# Reshaping a nanobody against a DUF7709 protein

The target was a DUF7709 domain-containing protein, and the sequence used may represent just one domain of it.

Target sequence: MTKVAGLDQLSVINQKVVGEGEVLPQVVLKDGSQVQTGTVATMLHNIELYNVGQRGQIEEELKIAIPTLVKVGLFDLFQVDEWINGTNAGRTFVGLHAKAYLQQKEQENN

Starting nanobody: QVQLQESGGGLVQAGGSLRLSCAASGSISNIDYMGWYRQAPGKQREFVAISFQTIKQYAGSVKGRFTISRDNAKNTVYLQMNSLEPEDTAVYYCNVRADYGDYWGQGTQVTVSA

This is the structural model for those sequences.
């Protein structure tokens, strides 16, 4: 079982999108990776905040989510170039940081 | 606090070249990314190119013809535009993300005549 980077931070961050008292479980995927649930929903929420001008903490929360978003296959379905090539500022921010993360992973495998 | 000065636009015949520059001035300690967007009359603004870390990303319509580059000592991003086509006619906007700020230039007109 391998914890995806940012797991512990996301368990706190992702509480922002659920009601008081709700529990967002951590789950183990079929490949043995442990991920925090609610991460896609939280990313969508933070992109909206980014787009209305929030910065700083919102940027850090978006970056922390990227390893989990990659692991669950978000960018296999929606290629990072599609996020960068548009005009939605929050999608551009996430797309650029996801592409940088993926390039780093390729370097480590070579 | 950060000001962007675009230059290099103008009128050019199809097949020609232009080089756009965008110089950032003011209190800048850390630039995340710099990029170019454009808006043609009657159309929505569209992505052209962006430079972030080692990443240089281009819109499909300009890939192979346009090249983005940076001079970090001058806080300046460039867009070299070769093999220009009439469809490249637009106002070109510089975008800079720095120190938790998001900055836009006022735009520079590029007109490509047949």
């Amino acid at each position: 079982m391998t914890k995806v980077a940012g797991l512990d931070q996301l368990s706190v961050i992702n509480q922002k999108v659920v009601g008081e008292g709700e529990v967002l479980p951590q789950v183990v995927l079929k490949d043995g990776s442990q991920v925090q649930t609610g991460t896609v929903a939280t990313m969508l929420h933070n992109i909206e905040l980014y787009n209305v001008g929030q910065r700083g903490q919102i940027e850090e929360e978006l970056k922390i989510a990227i390893p989990t978003l990659v692991k669950v296959g978000l960018f296999d379905l929606f290629q990072v170039d599609e996020w960068i090539n548009g005009t939605n500022a929050g999608r551009t921010f996430v797309g650029l940081h996801a592409k940088a993360y993926l390039q780093q992973k390729e370097q480590e495998n070579n | 606090q950060v000001q962007l000065q675009e230059s290099g636009g103008g009128l050019v015949q199809a097949g020609g070249s232009l080089r756009l520059s965008c110089a950032a001035s003011g209190s800048i300690s850390n630039i995340d990314y710099m990029g170019w967007y454009r808006q043609a009359p009657g159309k929505q603004r569209e992505f052209v190119a962006i430079s972030f870390q080692t990443i240089k990303q281009y819109a499909g319509s300009v890939k192979g013809r346009f090249t983005i580059s940076r001079d970090n000592a001058k806080n300046t991003v460039y867009l070299q535009m070769n093999s220009l086509e009439p469809e490249d006619t637009a106002v070109y906007y510089c975008n800079v993300r720095a120190d938790y700020g998001d900055y836009w230039g006022q735009g520079t007109q590029v007109t490509v005549s047949a």

The site on the target combined a hydrophobic helical surface around Phe93 and Leu96, a charged region around Arg55 and Glu59, and a polar edge around Asp81 and Asn85. Residues are numbered sequentially along each chain, without an antibody numbering scheme. No binding measurements entered this account: every structure and outcome was computed.

## Design 1: valine in place of Ile55

With valine in place of Ile55, in the binder's CDR2, predicted binding deteriorated. Isoleucine had rested against the target's Lys99, Ala100 and Gln103. Valine, a carbon shorter, no longer reached Gln103, and a new contact between the binder's Phe52 and the target's Ala100 apparently did not compensate.

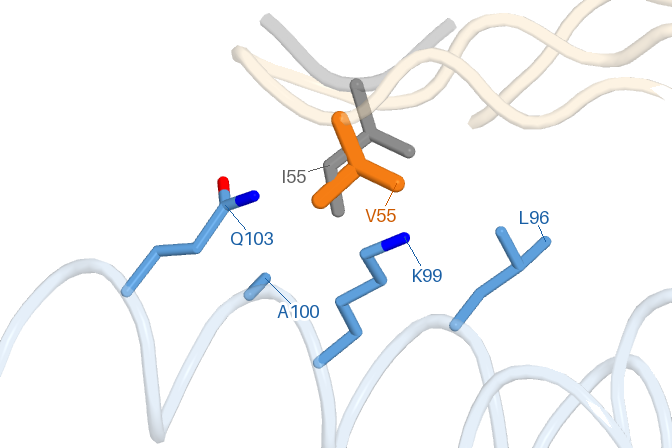
Valine in place of Ile55 near target Lys99, Ala100 and Gln103, with the old side chain gray, the new one orange and target residues blue. In every panel, a dashed line is a polar contact in that particular model; some don't hold up in repeat predictions, and the text doesn't count them.

## Design 2: lysine in place of Ile55

The variant with lysine in place of Ile55 was predicted to bind far more weakly than the best design so far, still the starting nanobody. It could not be placed reliably on the target. A positive charge beside the target's Lys99, where a hydrophobic side chain had fitted, was a plausible cause.

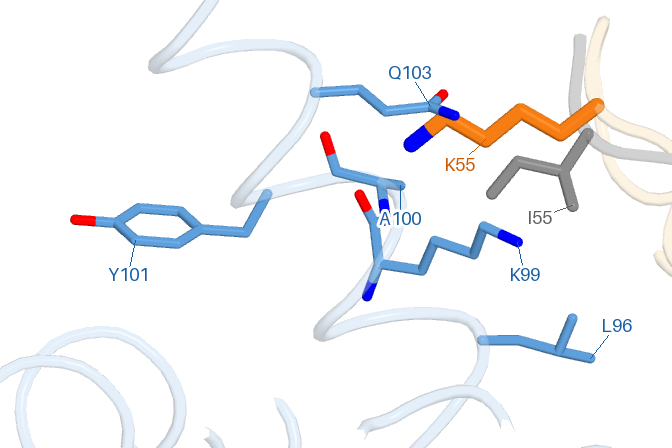
Lysine in place of Ile55, laid onto the earlier design's pose, near target Lys99, Ala100 and Gln103.

## Design 3: isoleucine in place of Tyr100

Carrying isoleucine in place of Tyr100, in CDR3, the binder was expected to attach about as firmly as before. Tyrosine had lain against the target's Gly56 and Glu59, whereas isoleucine only grazed its Arg55. The ring's contacts thus seemed to contribute little, and without a gain the mutation was not kept.

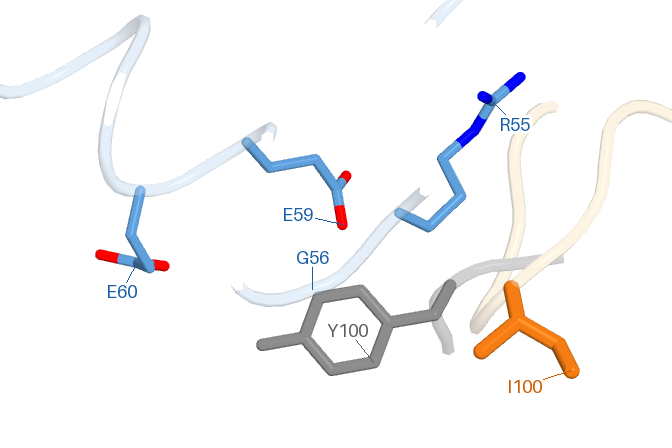
Isoleucine in place of Tyr100, with target Arg55, Gly56, Glu59 and Glu60.

## Design 4: tyrosine in place of Arg97

Tyrosine in place of Arg97, also in CDR3, left a large predicted advantage with the best design so far. Arginine had formed a salt bridge with the target's Glu59, though it also sat near the target's positive Arg55. Tyrosine found no lasting contact, suggesting that the salt bridge was worth more than relief from that repulsion.

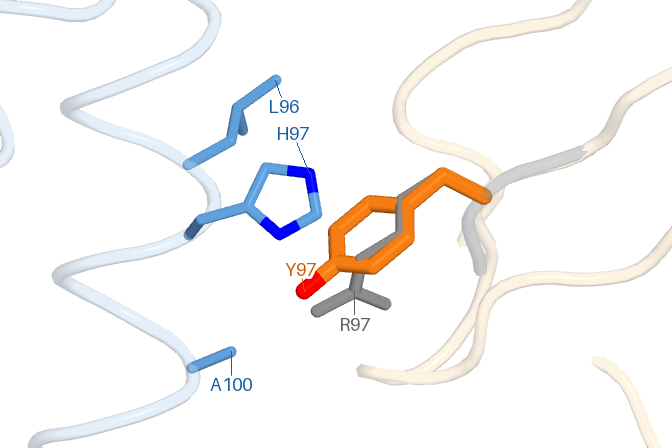
Tyrosine in place of Arg97, with the old binder laid onto the new pose, near target Leu96, His97 and Ala100.

## Design 5: glutamate in place of Asp32

When glutamate was put in place of Asp32, in CDR1, predicted affinity rose. Both acids sat near the target's like-charged Glu59, but glutamate also formed a hydrogen bond to the target's His97, probably thanks to its longer reach. This became the best design so far.

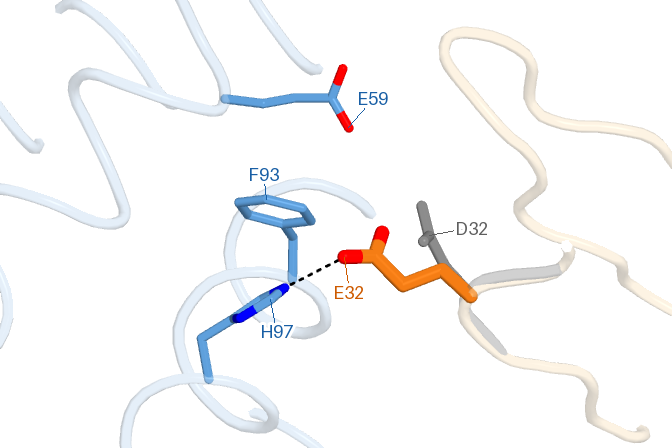
Glutamate in place of Asp32, with target Glu59, Phe93 and His97.

## Design 6: phenylalanine in place of Gln57

Computed binding deteriorated sharply with phenylalanine in place of Gln57, in CDR2. Glutamine had touched the target's Asp81, Ile84 and Asn85 and made hydrogen bonds to its Asn85 and Lys99. The ring still met Asp81 and Ile84 but could not supply those bonds, a likely reason for the drop. The binder's Tyr37 also lost touch with the target's Thr87.

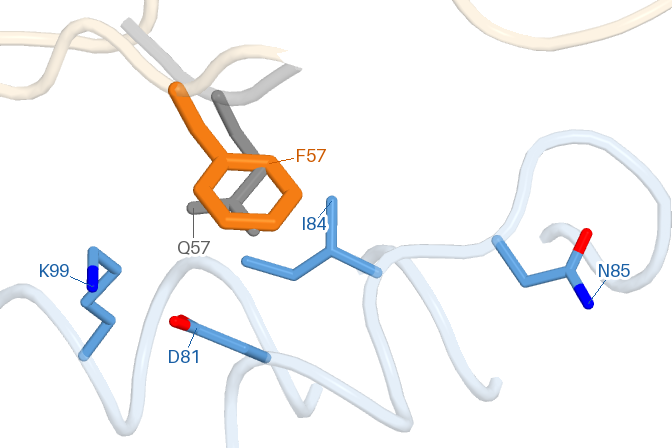
Phenylalanine in place of Gln57, with target Asp81, Ile84, Asn85 and Lys99.

## Design 7: asparagine in place of Gln57

The variant with asparagine in place of Gln57 was a stronger predicted binder than the best design so far. The shorter amide kept the hydrogen bonds to the target's Asn85 and Lys99, added one to Asp81 and still touched Ile84. It seemed to seat the neighboring residues better too: the binder's Phe47 met the target's Gly86, and the backbone of the binder's Tyr58 bonded to Asn85. Asn57 was carried forward alongside Glu32.

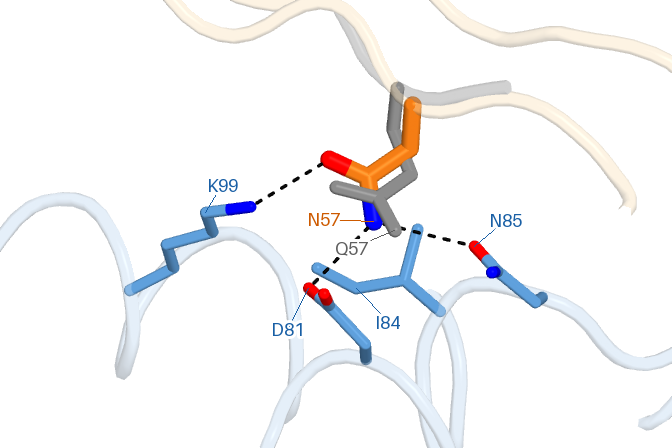
Asparagine in place of Gln57, with target Asp81, Ile84, Asn85 and Lys99.

## Design 8: methionine in place of Phe52

With methionine in place of Phe52, in CDR2, the binder was expected to attach much less firmly. Phenylalanine had pressed against the target's Leu96 and His97, while the variant had no dependable bound arrangement. A flexible chain was probably a poor substitute for a flat, rigid ring.

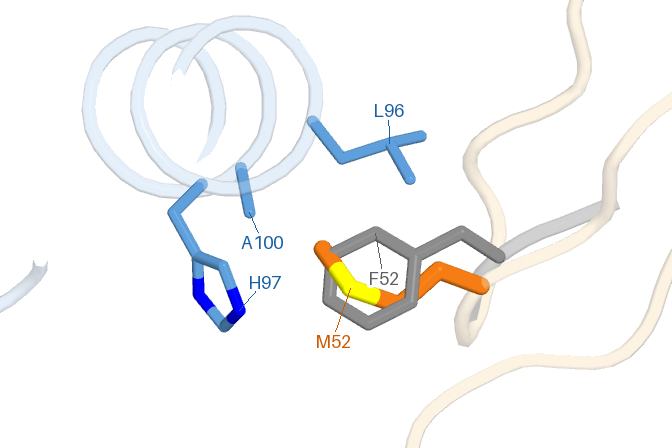
Methionine in place of Phe52, with target Leu96, His97 and Ala100.

## Design 9: asparagine in place of Glu32

Asparagine in place of Glu32 roughly tied with the best design so far in predicted binding. Glutamate had remained near the target's Glu59, though its bond to His97 came and went between models. Asparagine made no stable contact, and the binder's Tyr100 lost touch with the target's Gly56. Removing the repulsion may have balanced those losses, and Glu32 stayed.

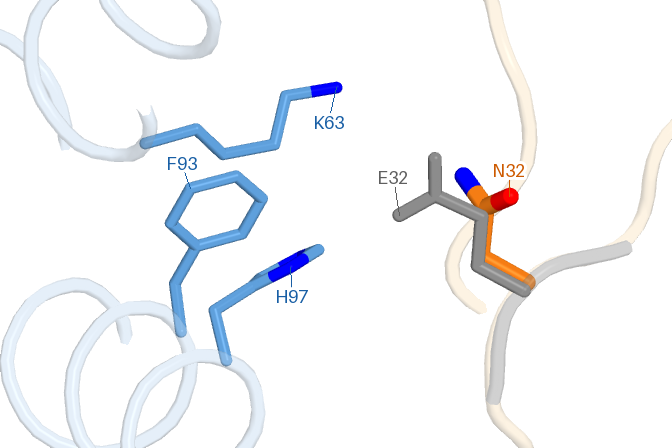
Asparagine in place of Glu32, with target Lys63, Phe93 and His97.

## Design 10: glutamate in place of Tyr58

Putting glutamate in place of Tyr58, in CDR2, made predicted affinity fall steeply. The backbone hydrogen bond to the target's Asn85 dwindled to a faint contact, and the binder's Ile55 lost the target's Gln103, although Glu32 bonded to the target's His97. Since any residue has a backbone, the effect was presumably indirect, perhaps a shift in CDR2.

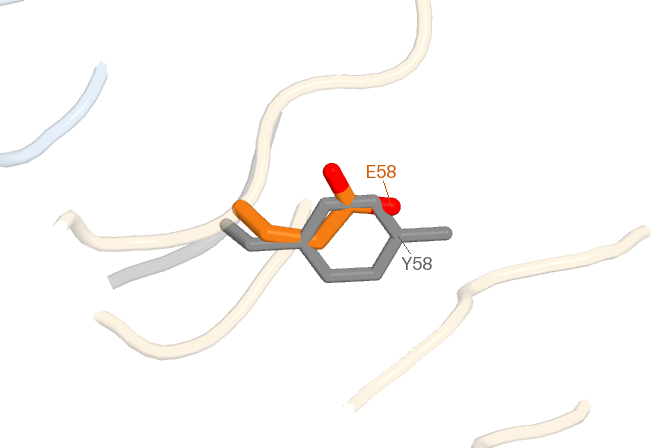
Glutamate in place of Tyr58, with no target residue close enough to be drawn.

## Design 11: tryptophan in place of Asp102

Modelled binding deteriorated greatly with tryptophan in place of Asp102, in CDR3. Aspartate had formed a salt bridge with the target's Arg55. Tryptophan instead made a hydrogen bond to the target's Tyr50 and lay against its Ala89 and Thr92, while the binder's Glu32 bonded to His97. These additions apparently could not replace the charge pair.

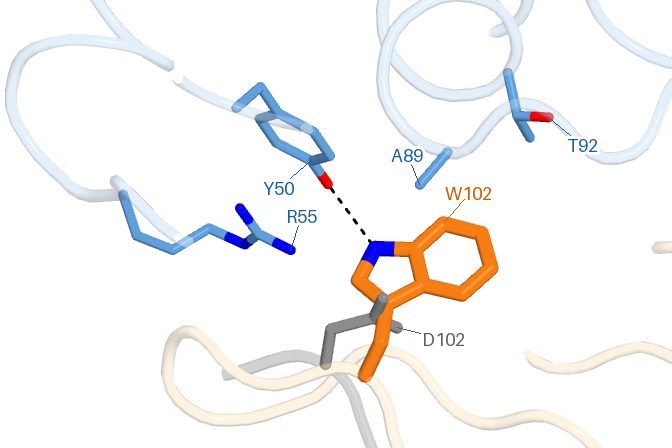
Tryptophan in place of Asp102, with target Tyr50, Arg55, Ala89 and Thr92.

## Design 12: threonine in place of Glu32

The variant with threonine in place of Glu32 was about level with the best design so far in predicted binding. Like asparagine, threonine removed the charge near the target's Glu59 and made no persistent contact. Glutamate's occasional hydrogen bond may therefore have done little more than offset its repulsion. Glu32 was retained.

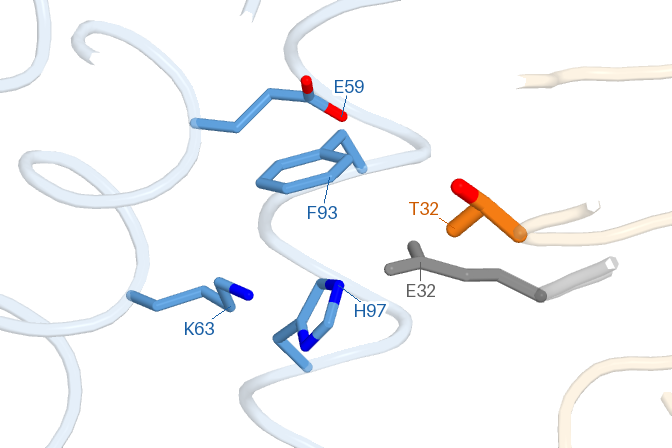
Threonine in place of Glu32, with target Glu59, Lys63, Phe93 and His97.

## Design 13: valine in place of Asn57

Carrying valine in place of Asn57, the binder was predicted to hold on far less firmly. Valine touched the target's Ile84 and Lys99, but the hydrogen bonds to Asp81, Asn85 and Lys99 vanished. The binder's Tyr37 and Tyr58 lost their contacts, and its Phe47 traded Gly86 for Ile84, although Glu32 bonded to the target's His97. Small size without a polar group seemed insufficient.

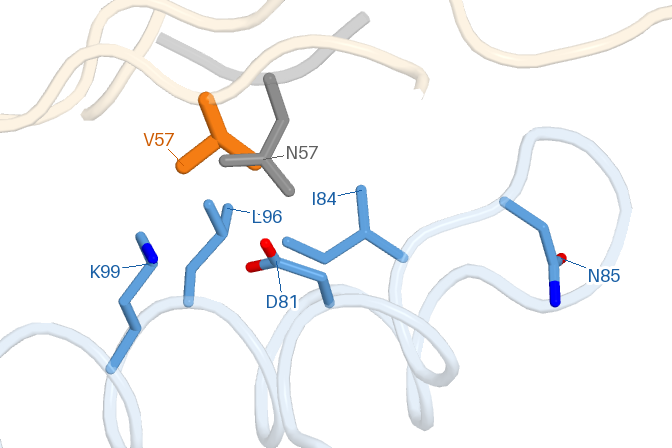
Valine in place of Asn57, with target Asp81, Ile84, Asn85, Leu96 and Lys99.

## Design 14: threonine in place of Tyr58

Threonine in place of Tyr58 left the predicted advantage with the best design so far. As with glutamate, the backbone bond to the target's Asn85 gave way to a marginal contact, though the penalty was smaller. Tyrosine may have helped hold the backbone in position, but the contacts did not show how.

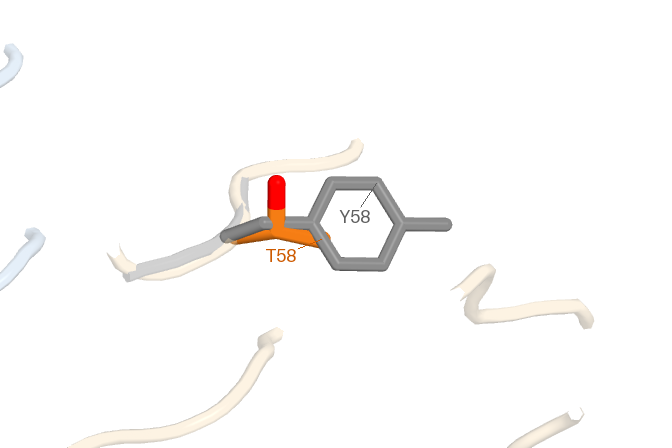
Threonine in place of Tyr58, with no target residue near enough to be shown.

## Design 15: valine in place of Ile55

When valine was put in place of Ile55, now alongside Glu32 and Asn57, predicted affinity fell. Valine again touched the target's Lys99 and Ala100 but missed Gln103, and a bond from the binder's Glu32 to His97 did not rescue it. The same result in a different background supported the value of isoleucine's reach.

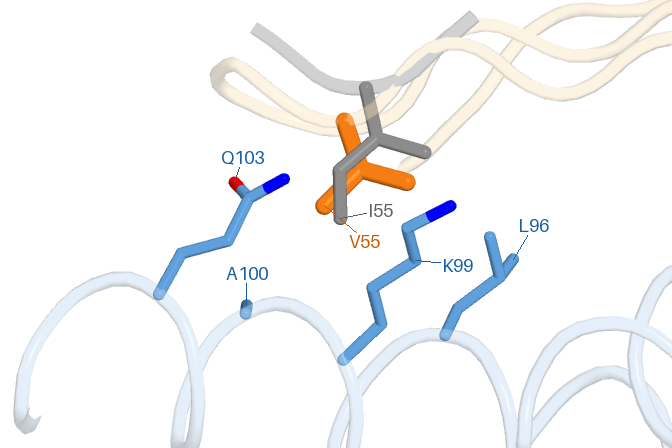
Valine in place of Ile55, with target Leu96, Lys99, Ala100 and Gln103.

## Design 16: lysine in place of Arg97

Predicted binding improved with lysine in place of Arg97. Lysine kept the salt bridge to the target's Glu59, exchanged arginine's hydrogen bond to the target's Tyr50 for packing against Tyr50 and Phe93, and avoided the close approach to Arg55. The binder's Tyr33 also reached Phe93, and its Glu32 bonded to His97. The slimmer side chain probably preserved the attraction with less repulsion, and this became the best design so far.

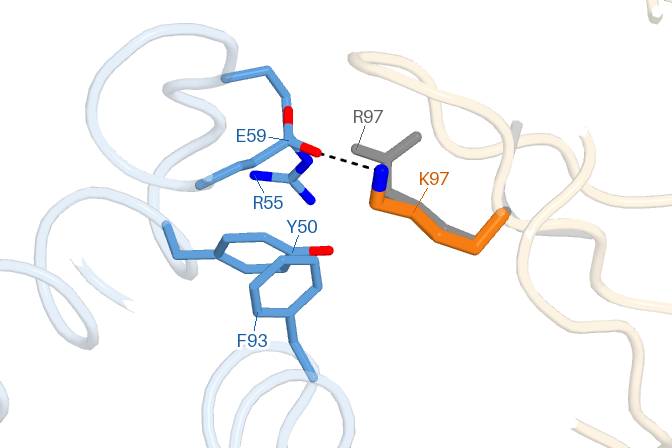
Lysine in place of Arg97, with target Tyr50, Arg55, Glu59 and Phe93.

## Design 17: tyrosine in place of Asn57

The variant with tyrosine in place of Asn57 was a far weaker predicted binder than the best design so far. Its position on the target was uncertain. A bulky ring, even with a hydroxyl, probably could not reproduce the compact amide's bonds to the target's Asp81, Asn85 and Lys99.

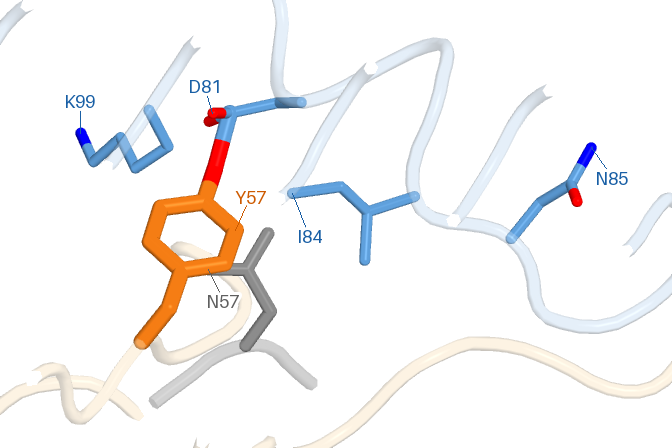
Tyrosine in place of Asn57, with target Asp81, Ile84, Asn85 and Lys99.

## Design 18: leucine in place of Phe52

With leucine in place of Phe52, the binder was expected to attach much less firmly. As with methionine, no trustworthy complex emerged. Hydrophobicity alone seemed inadequate against the target's Leu96 and His97, pointing to a need for the ring's shape.

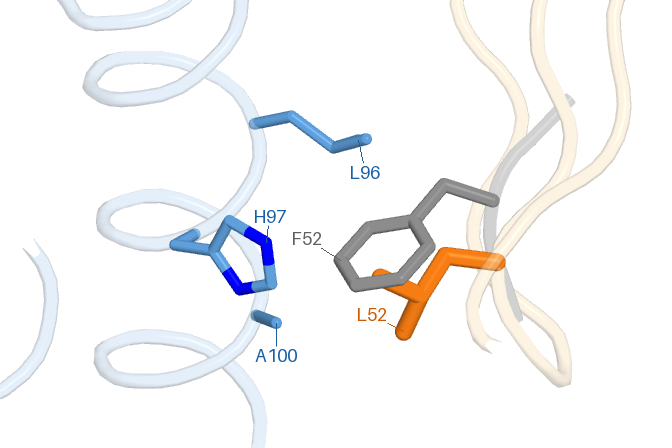
Leucine in place of Phe52, with target Leu96, His97 and Ala100.

## The resulting nanobody

Design 16 was the best overall, combining Glu32, Asn57 and Lys97. It was predicted to bind far better than the starting nanobody, and its interface was modelled with confidence.

Final sequence: QVQLQESGGGLVQAGGSLRLSCAASGSISNIEYMGWYRQAPGKQREFVAISFQTIKNYAGSVKGRFTISRDNAKNTVYLQMNSLEPEDTAVYYCNVKADYGDYWGQGTQVTVSA

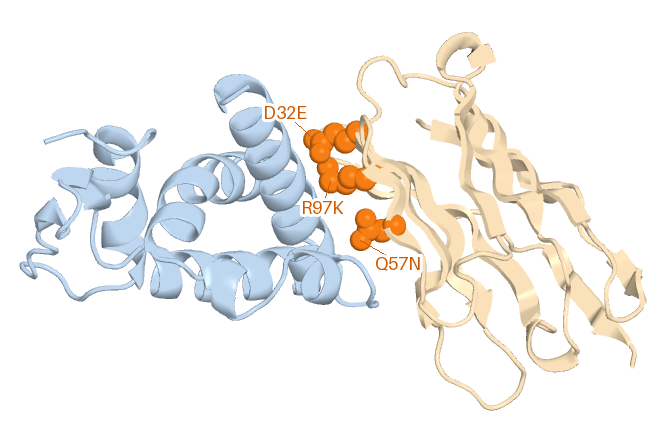
The whole final complex, with the target pale blue, the binder pale orange and the side chains that differ from the start as orange spheres.

## What this target wants from a binder

Along the target's helix from Leu96 to Gln103, the predictions favored closely fitting hydrophobic side chains: an aromatic ring at binder position 52 and isoleucine at 55. At the polar edge, they favored a short amide at binder position 57, bonding to the target's Asp81, Asn85 and Lys99, with Tyr58 preserved beside it.

In the charged region, they favored complementary pairs: the binder's Lys97 with the target's Glu59, and the binder's Asp102 with the target's Arg55. Binder positions 32 and 100 were more tolerant. Glutamate surpassed aspartate at 32, where small neutral polar residues did about as well as glutamate, and isoleucine could stand in for Tyr100.

The predictions argued against replacing the binder's ring at 52 with an aliphatic chain, shortening or charging 55, putting a ring or a nonpolar side chain at 57, and trading either salt bridge for aromatic bulk.